# Shaping a minibinder against ribosomal protein uL10

A lone tyrosine stands out among the leucines, valines and prolines of this binding site. It lies near the C-terminus of our target, large ribosomal subunit protein uL10 from Alphaproteobacteria.

Target sequence: MERAAKKEAVEQLNETFRTTGVAIVAHYSGLTVAQMQTLRKQMKQAGASVKVSKNRLAKIALEGTDVVAIGSLLKGPTVIATSSDPVAAPKVAVEFAKTNENFVVLGGSMGKTVLDVNGVKALASLPSLDELRGKLVGLLVAPATKIAQLSTAPAAKLARVVQAYASKDEAA

Starting minibinder: SEDERRIREVIEVFEEMARMYRESGEDPEYLRFLEQVHNELIELAKEGLMFFEFLYKLLGIMMRVRNQ

All structures and binding effects here come from computation, not measurement. Each mutant is compared with the parent sequence, the best design so far. Mutations always belong to the 68-residue binder, and residues numbered above 68 are always the target's.

## The hydrophobic face and its rim

Mutant 1 combines V10->L and F14->L in helix 1 with F51->D in helix 3. Binder V10 touches target L158, F14 touches L140, and F51 lies against V161 and that tyrosine, Y165. Does the binder bind better with these mutations?

Prediction: No, far worse. No reliable binding arrangement emerges. A charge in place of F51 is a plausible cause, though either leucine could contribute.

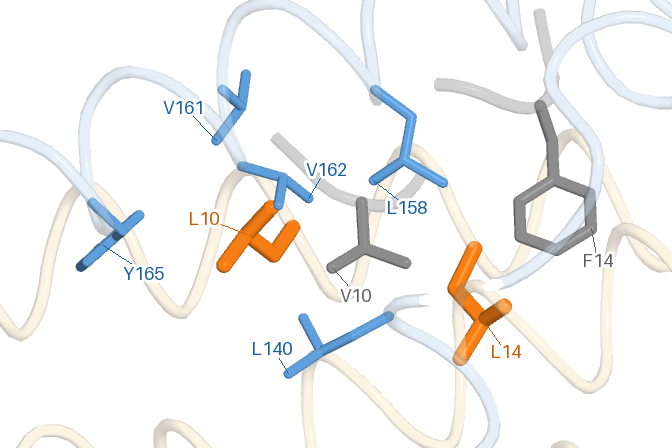
V10->L and F14->L near target L140 and L158, with old side chains gray, new ones orange and target residues blue. Dashes in these pictures mark polar contacts in a single prediction; the text follows the consensus of the predictions, so the two can differ.

Mutant 2 makes Y30->H in helix 2, where the tyrosine touches target P143 and hydrogen-bonds to the L140 backbone. How does its affinity compare with the parent's?

Prediction: It outperforms the parent and is carried forward. Histidine keeps the hydrogen bond and rests against A142, so a smaller polar ring may fit this rim more comfortably.

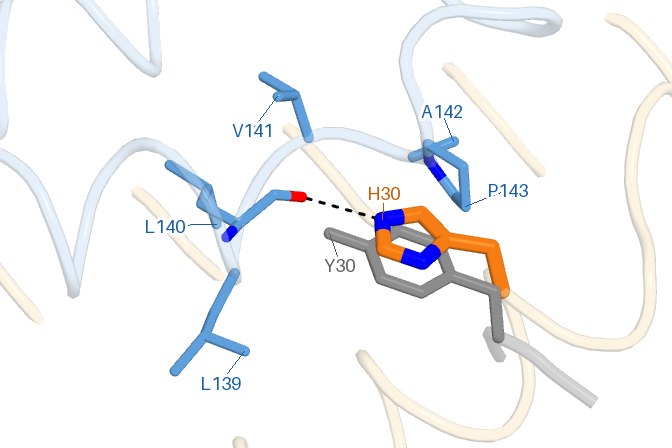
Y30->H beside target L140, A142 and P143.

## Around the target's tyrosine

Mutant 3 carries R6->I, D27->N and F52->K. Binder R6, in helix 1, touches target Y165, loop residue D27 pairs with K146, and F52, in helix 3, meets P86, M110 and Y165. Would you expect these mutations to help engagement?

Prediction: No, they should hinder it severely. The complex cannot be modelled with confidence. Lysine probably suits the nonpolar patch poorly, and neutralizing D27 may add to the cost.

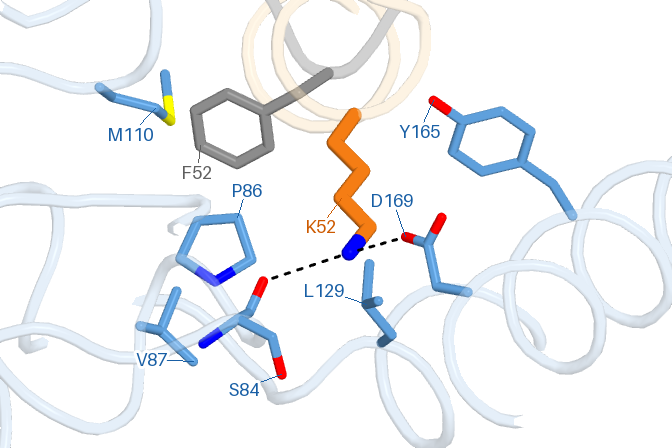
F52->K among target P86, M110 and Y165.

Mutant 4 makes only R6->M, replacing the arginine beside target Y165. Is binding tighter, looser or the same?

Prediction: About the same, so the parent stays. Methionine finds no lasting partner, which suggests that the arginine contributes little in this parent.

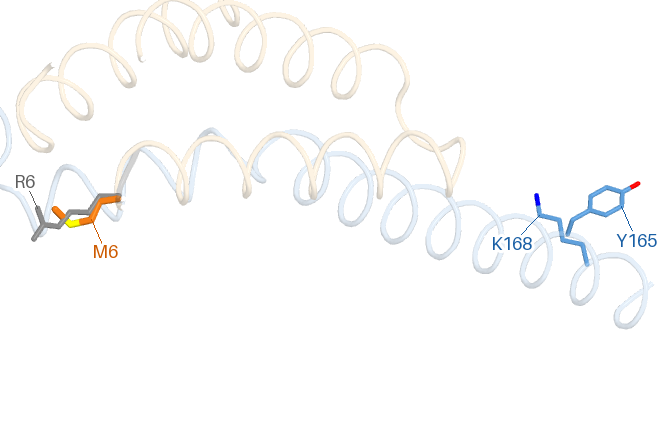
R6->M near target Y165 and K168.

Mutant 5 combines E9->D, E16->D and F51->Y. The helix 1 glutamates touch target V161 and P154 respectively, while F51 covers V161 and Y165. Does this sacrifice binding strength?

Prediction: Yes, strength is lost. None of the new residues holds a steady contact, and binder R6 leaves Y165. The aspartates may be too short, and the added hydroxyl may be awkward to bury.

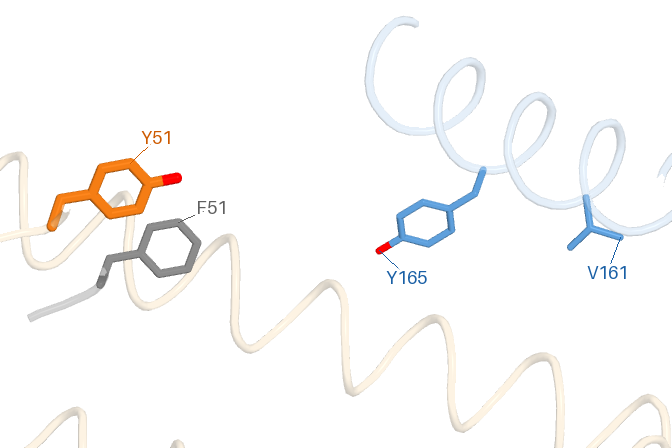
F51->Y beside target V161 and Y165.

Mutant 6 makes F52->Y, adding a hydroxyl to the ring that meets target P86, M110 and Y165. Does the binder bind better?

Prediction: No, about the same, and the parent is unchanged. Tyrosine keeps those neighbours and hydrogen-bonds to the G111 backbone, perhaps only repaying the cost of taking its hydroxyl out of water.

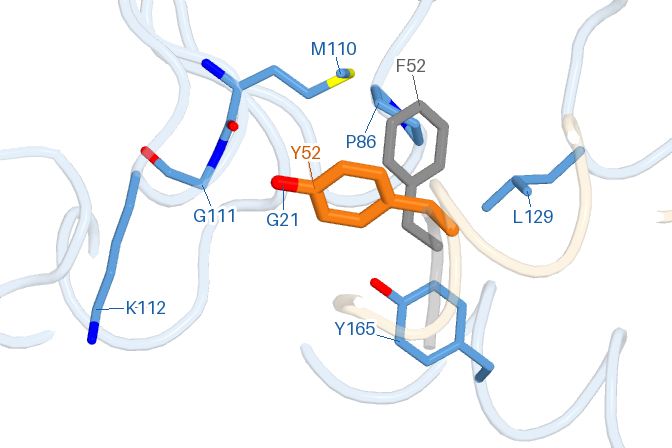
F52->Y with target P86, M110, G111 and Y165.

Mutant 7 joins F52->Y, at that same patch, with E2->R and M63->E. Binder E2, early in helix 1, has no steady partner, and M63, in helix 3, only grazes target L139. How does its affinity compare?

Prediction: It beats the parent, and all three mutations are carried forward. R2 reaches the target's tail, touching A172 and hydrogen-bonding to the E170 backbone. Binder R5 bonds to the A171 backbone, and R6 forms a salt bridge with E170. Y52 now sits among P86, V87, L126, L129 and L132, bonding to the P127 backbone as binder Y56 gives up that bond. E63 stays marginal.

Since F52->Y alone changes little, the gain seems to need at least one of the other mutations. A positive charge near the acidic tail is an attractive explanation, but it is not tested alone.

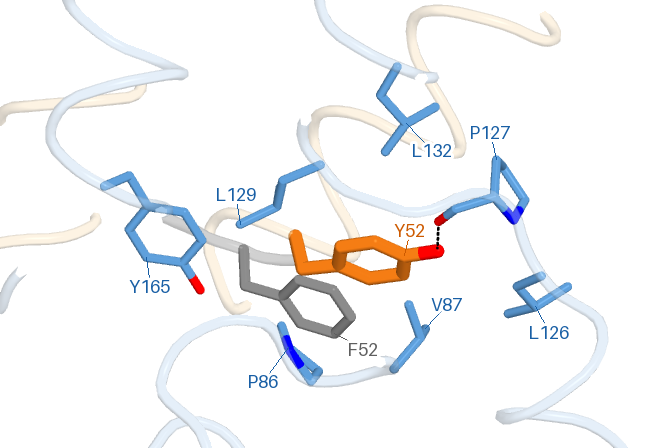
F52->Y among target P86, V87, L126, P127, L129 and L132.

## Along helix 1

Mutant 8 makes M17->G, removing a side chain that spans target L140 and P154. Would you expect that to help?

Prediction: No, it should hinder engagement. Glycine scarcely reaches P154, and binder E16 and M20 lose contacts too. It probably leaves a hydrophobic gap and makes the helix less stable.

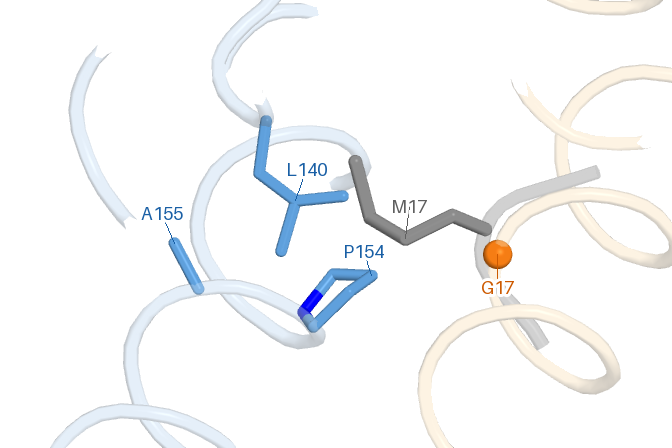
M17->G near target L140 and P154.

Mutant 9 carries R6->L, F33->Y and A45->G. Binder R6 touches target Y165 and pairs with E170. In helix 2, F33 brushes L139 and A45 has no steady contact. What is the verdict: tighter, looser or the same?

Prediction: Much looser. Leucine lies against V161 and Y165 but cannot form the salt bridge, and binder Y52 loses its bond to P127. Y33 and G45 remain peripheral. Arginine may matter more now that it engages the tail, though glycine could also weaken helix 2.

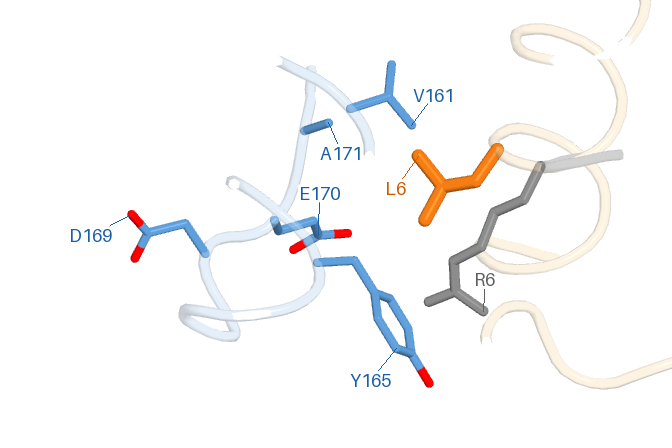
R6->L near target V161, Y165 and E170.

## The start of helix 3

Mutant 10 makes Y52->K, replacing the ring that nestles among target P86, V87 and nearby leucines and bonds to P127. Does it sacrifice strength?

Prediction: Yes, a great deal. Lysine touches P86 and Y165 but loses the leucines and the hydrogen bond. This pocket appears to prefer a broad ring to a flexible, charged chain, consistent with mutant 3.

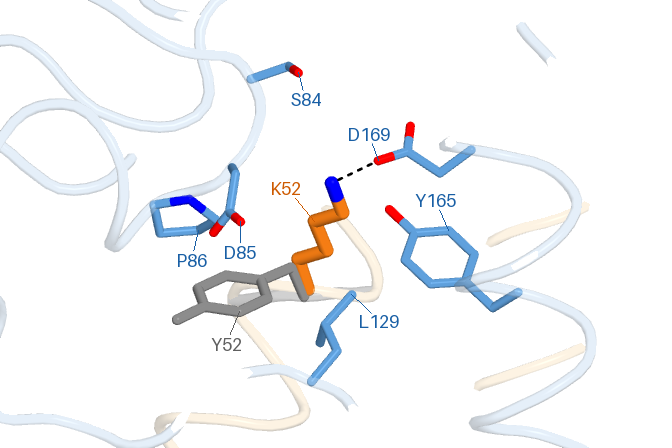
Y52->K near target P86, L129 and Y165, with the old binder laid onto the new pose.

Mutant 11 makes F51->L, where the ring covers target V161 and Y165. Does the binder bind better with leucine?

Prediction: No, worse. Leucine keeps V161 but misses Y165, as binder R6 now does too. Hydrophobic character alone seems insufficient without the reach and flat face of phenylalanine.

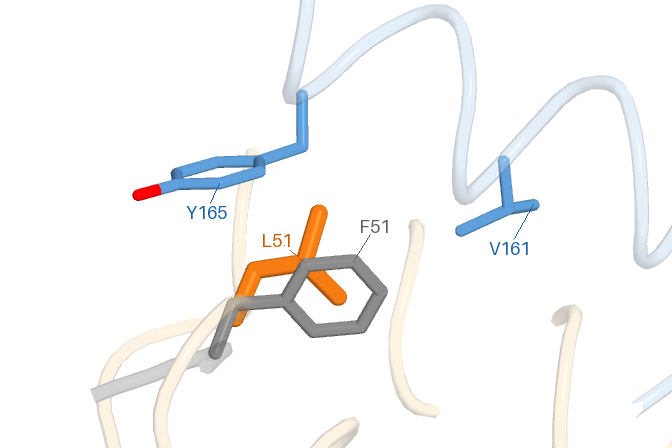
F51->L beside target V161 and Y165.

Mutant 12 makes E53->F, replacing a glutamate that leans on target M110. How does its affinity compare with the parent's?

Prediction: It outperforms the parent sequence and takes its place. Phenylalanine keeps M110 and adds P86 and L126. Binder Y52 gains Y165 and R2 forms a salt bridge with E170, although R5 releases A171. The ring probably covers this nonpolar surface better than a carboxylate can.

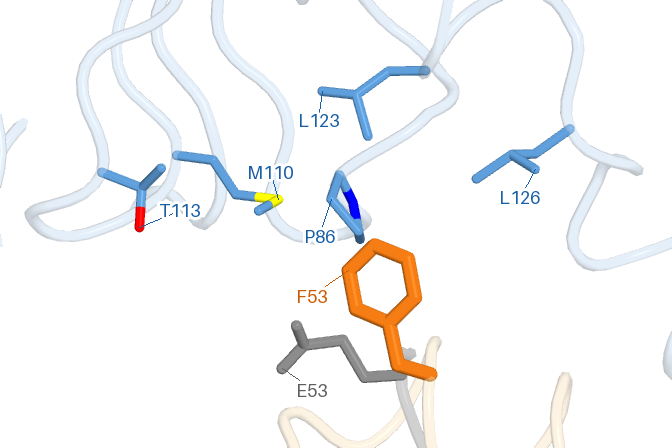
E53->F among target P86, M110 and L126.

## Facing the target's helices

Mutant 13 makes V13->M in helix 1, where valine fits against target P154, K157 and L158. Should this help the binder engage?

Prediction: No, it should hinder it. Methionine makes no stable contact, and binder R6 and E9 both leave V161. The space seems sized for a compact side chain.

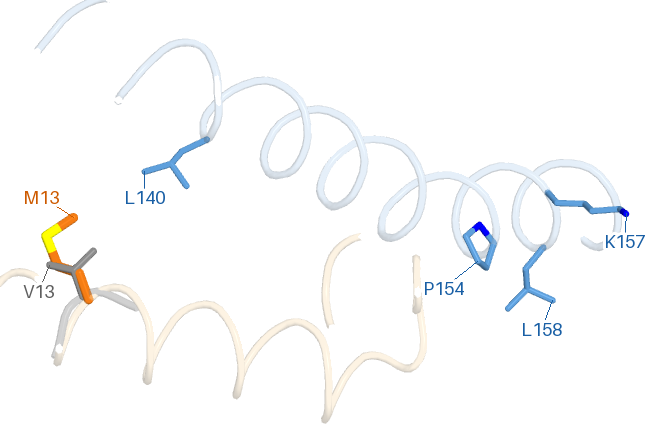
V13->M near target P154, K157 and L158.

Mutant 14 combines R6->I, D27->N and L59->Q. Binder R6 contacts target V161, Y165 and E170, D27 skims P143 and I147, and L59, in helix 3, rests on L132, K135 and L136. Is binding tighter, looser or the same?

Prediction: Far looser, with no dependable placement of the binder. Removing a salt bridge and making a hydrophobic contact polar could both hurt, and their effects cannot be separated here.

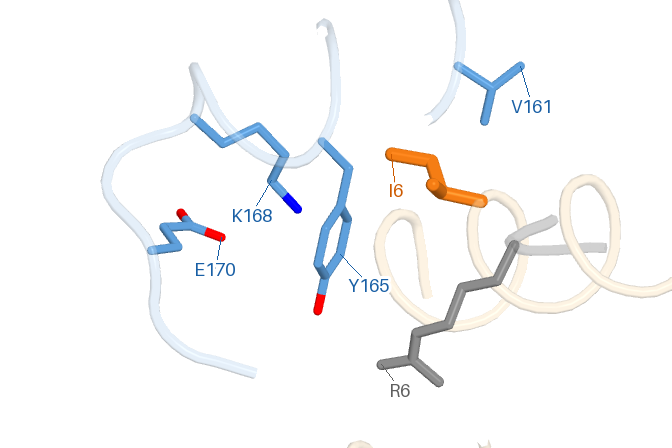
R6->I near target V161, Y165 and E170.

Mutant 15 makes L34->K in helix 2, at a leucine that only brushes target L140. Does it cost binding strength?

Prediction: Yes, heavily. Lysine finds no steady partner, the binder shifts, and the salt bridges from binder R2 to E170 and from E12 to K157 disappear. The leucine's slight contact does not explain so large a loss, but it may support the binder's own core.

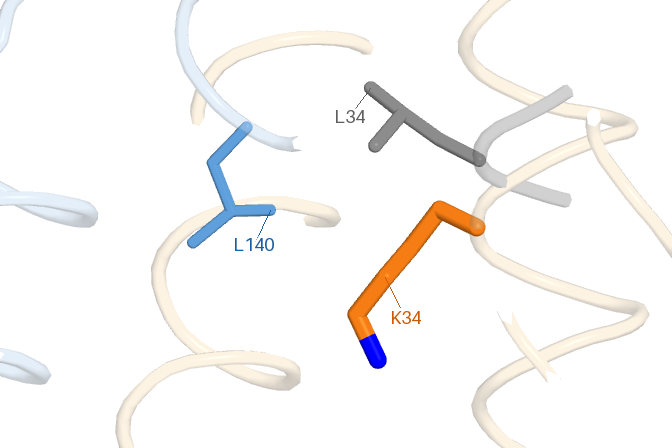
L34->K near target L140.

Mutant 16 carries R5->K, V13->F and E16->A, all in helix 1. Binder R5 now has no steady partner, V13 meets target P154, K157 and L158, and E16 touches P154. Does this version bind better?

Prediction: No, far worse. F13 meets V161 and V162 instead, K5 and A16 hold no contact, and binder E12 loses K157. As with methionine, excess bulk at position 13 is a likely contributor, though it is not isolated here.

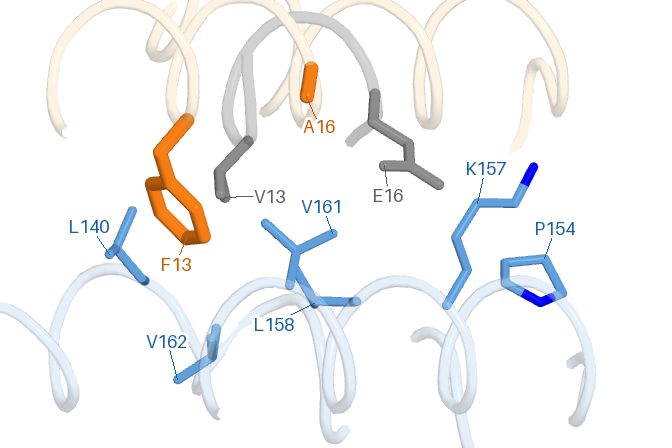
V13->F and E16->A near target P154, K157, V161 and V162.

Mutant 17 makes M17->Y, putting a ring where methionine bridges target L140 and P154. How does its affinity compare?

Prediction: It falls far short of the parent. Tyrosine touches S151 and P154 and hydrogen-bonds to the S151 and A155 backbones, but it loses L140 and the binder shifts. New hydrogen bonds apparently cannot make up for a poorer fit.

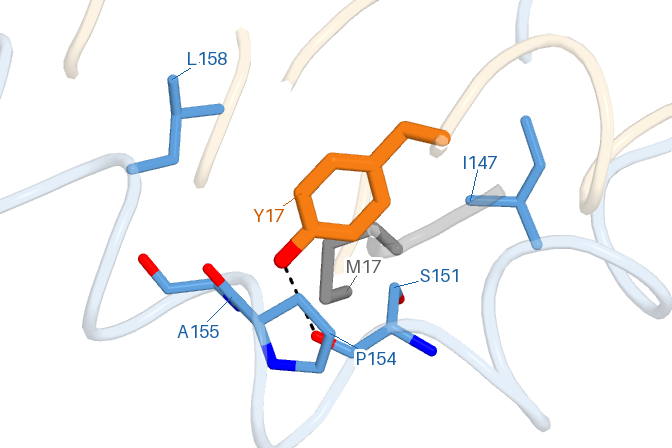
M17->Y near target S151, P154 and A155, with the old binder laid onto the new pose.

Mutant 18 combines M17->A, M20->E and F51->Y. Binder M17 spans target L140 and P154, M20 lies along L150, S151 and P154, and F51 covers V161 and Y165. Would you expect these mutations to help?

Prediction: No, they should greatly hinder engagement. No convincing complex emerges. Each mutation shrinks a hydrophobic side chain or adds polarity, so all three may share responsibility.

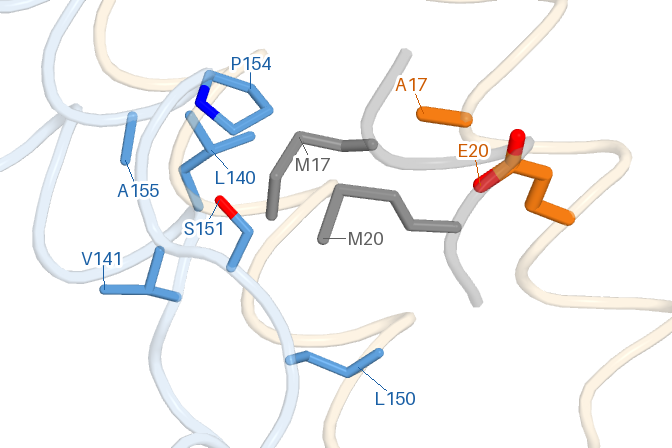
M20->E and M17->A near target L140, L150 and P154, with the mutant laid onto the earlier design's pose.

## The whole interface

The best design is mutant 12, which carries E2->R, Y30->H, F52->Y, E53->F and M63->E. It is predicted to bind far better than the starting design, with a confidently modelled interface.

Final sequence: SRDERRIREVIEVFEEMARMYRESGEDPEHLRFLEQVHNELIELAKEGLMFYFFLYKLLGIMERVRNQ

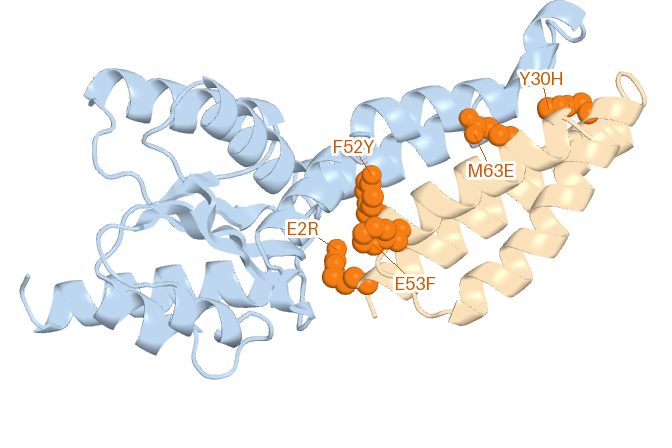
The final complex, with the target pale blue, the binder pale orange and side chains that differ from the start as orange spheres.

The predictions favor an aromatic cluster at the start of binder helix 3: phenylalanine at 51 against target V161 and Y165, a ring at 52 in the pocket near P86, and phenylalanine at 53 over M110 and L126. Binder L55, L58, L59 and M62 extend the hydrophobic face, though none is tested alone.

On helix 1, they favor compact valine at 13 and flexible methionine at 17, both beside target P154. Arginines at 2 and 6 complement target E170, although their support comes from combined mutations. On helix 2, histidine at 30 suits the L140 backbone, and leucine at 34 is worth keeping despite its slight contact.

The changes to avoid, by these predictions, are lysine at 34 or 52, extra bulk at 13, glycine or tyrosine at 17, and leucine at 51. An added hydrogen bond does not ensure better modelled binding to this target, where a close hydrophobic fit appears to come first.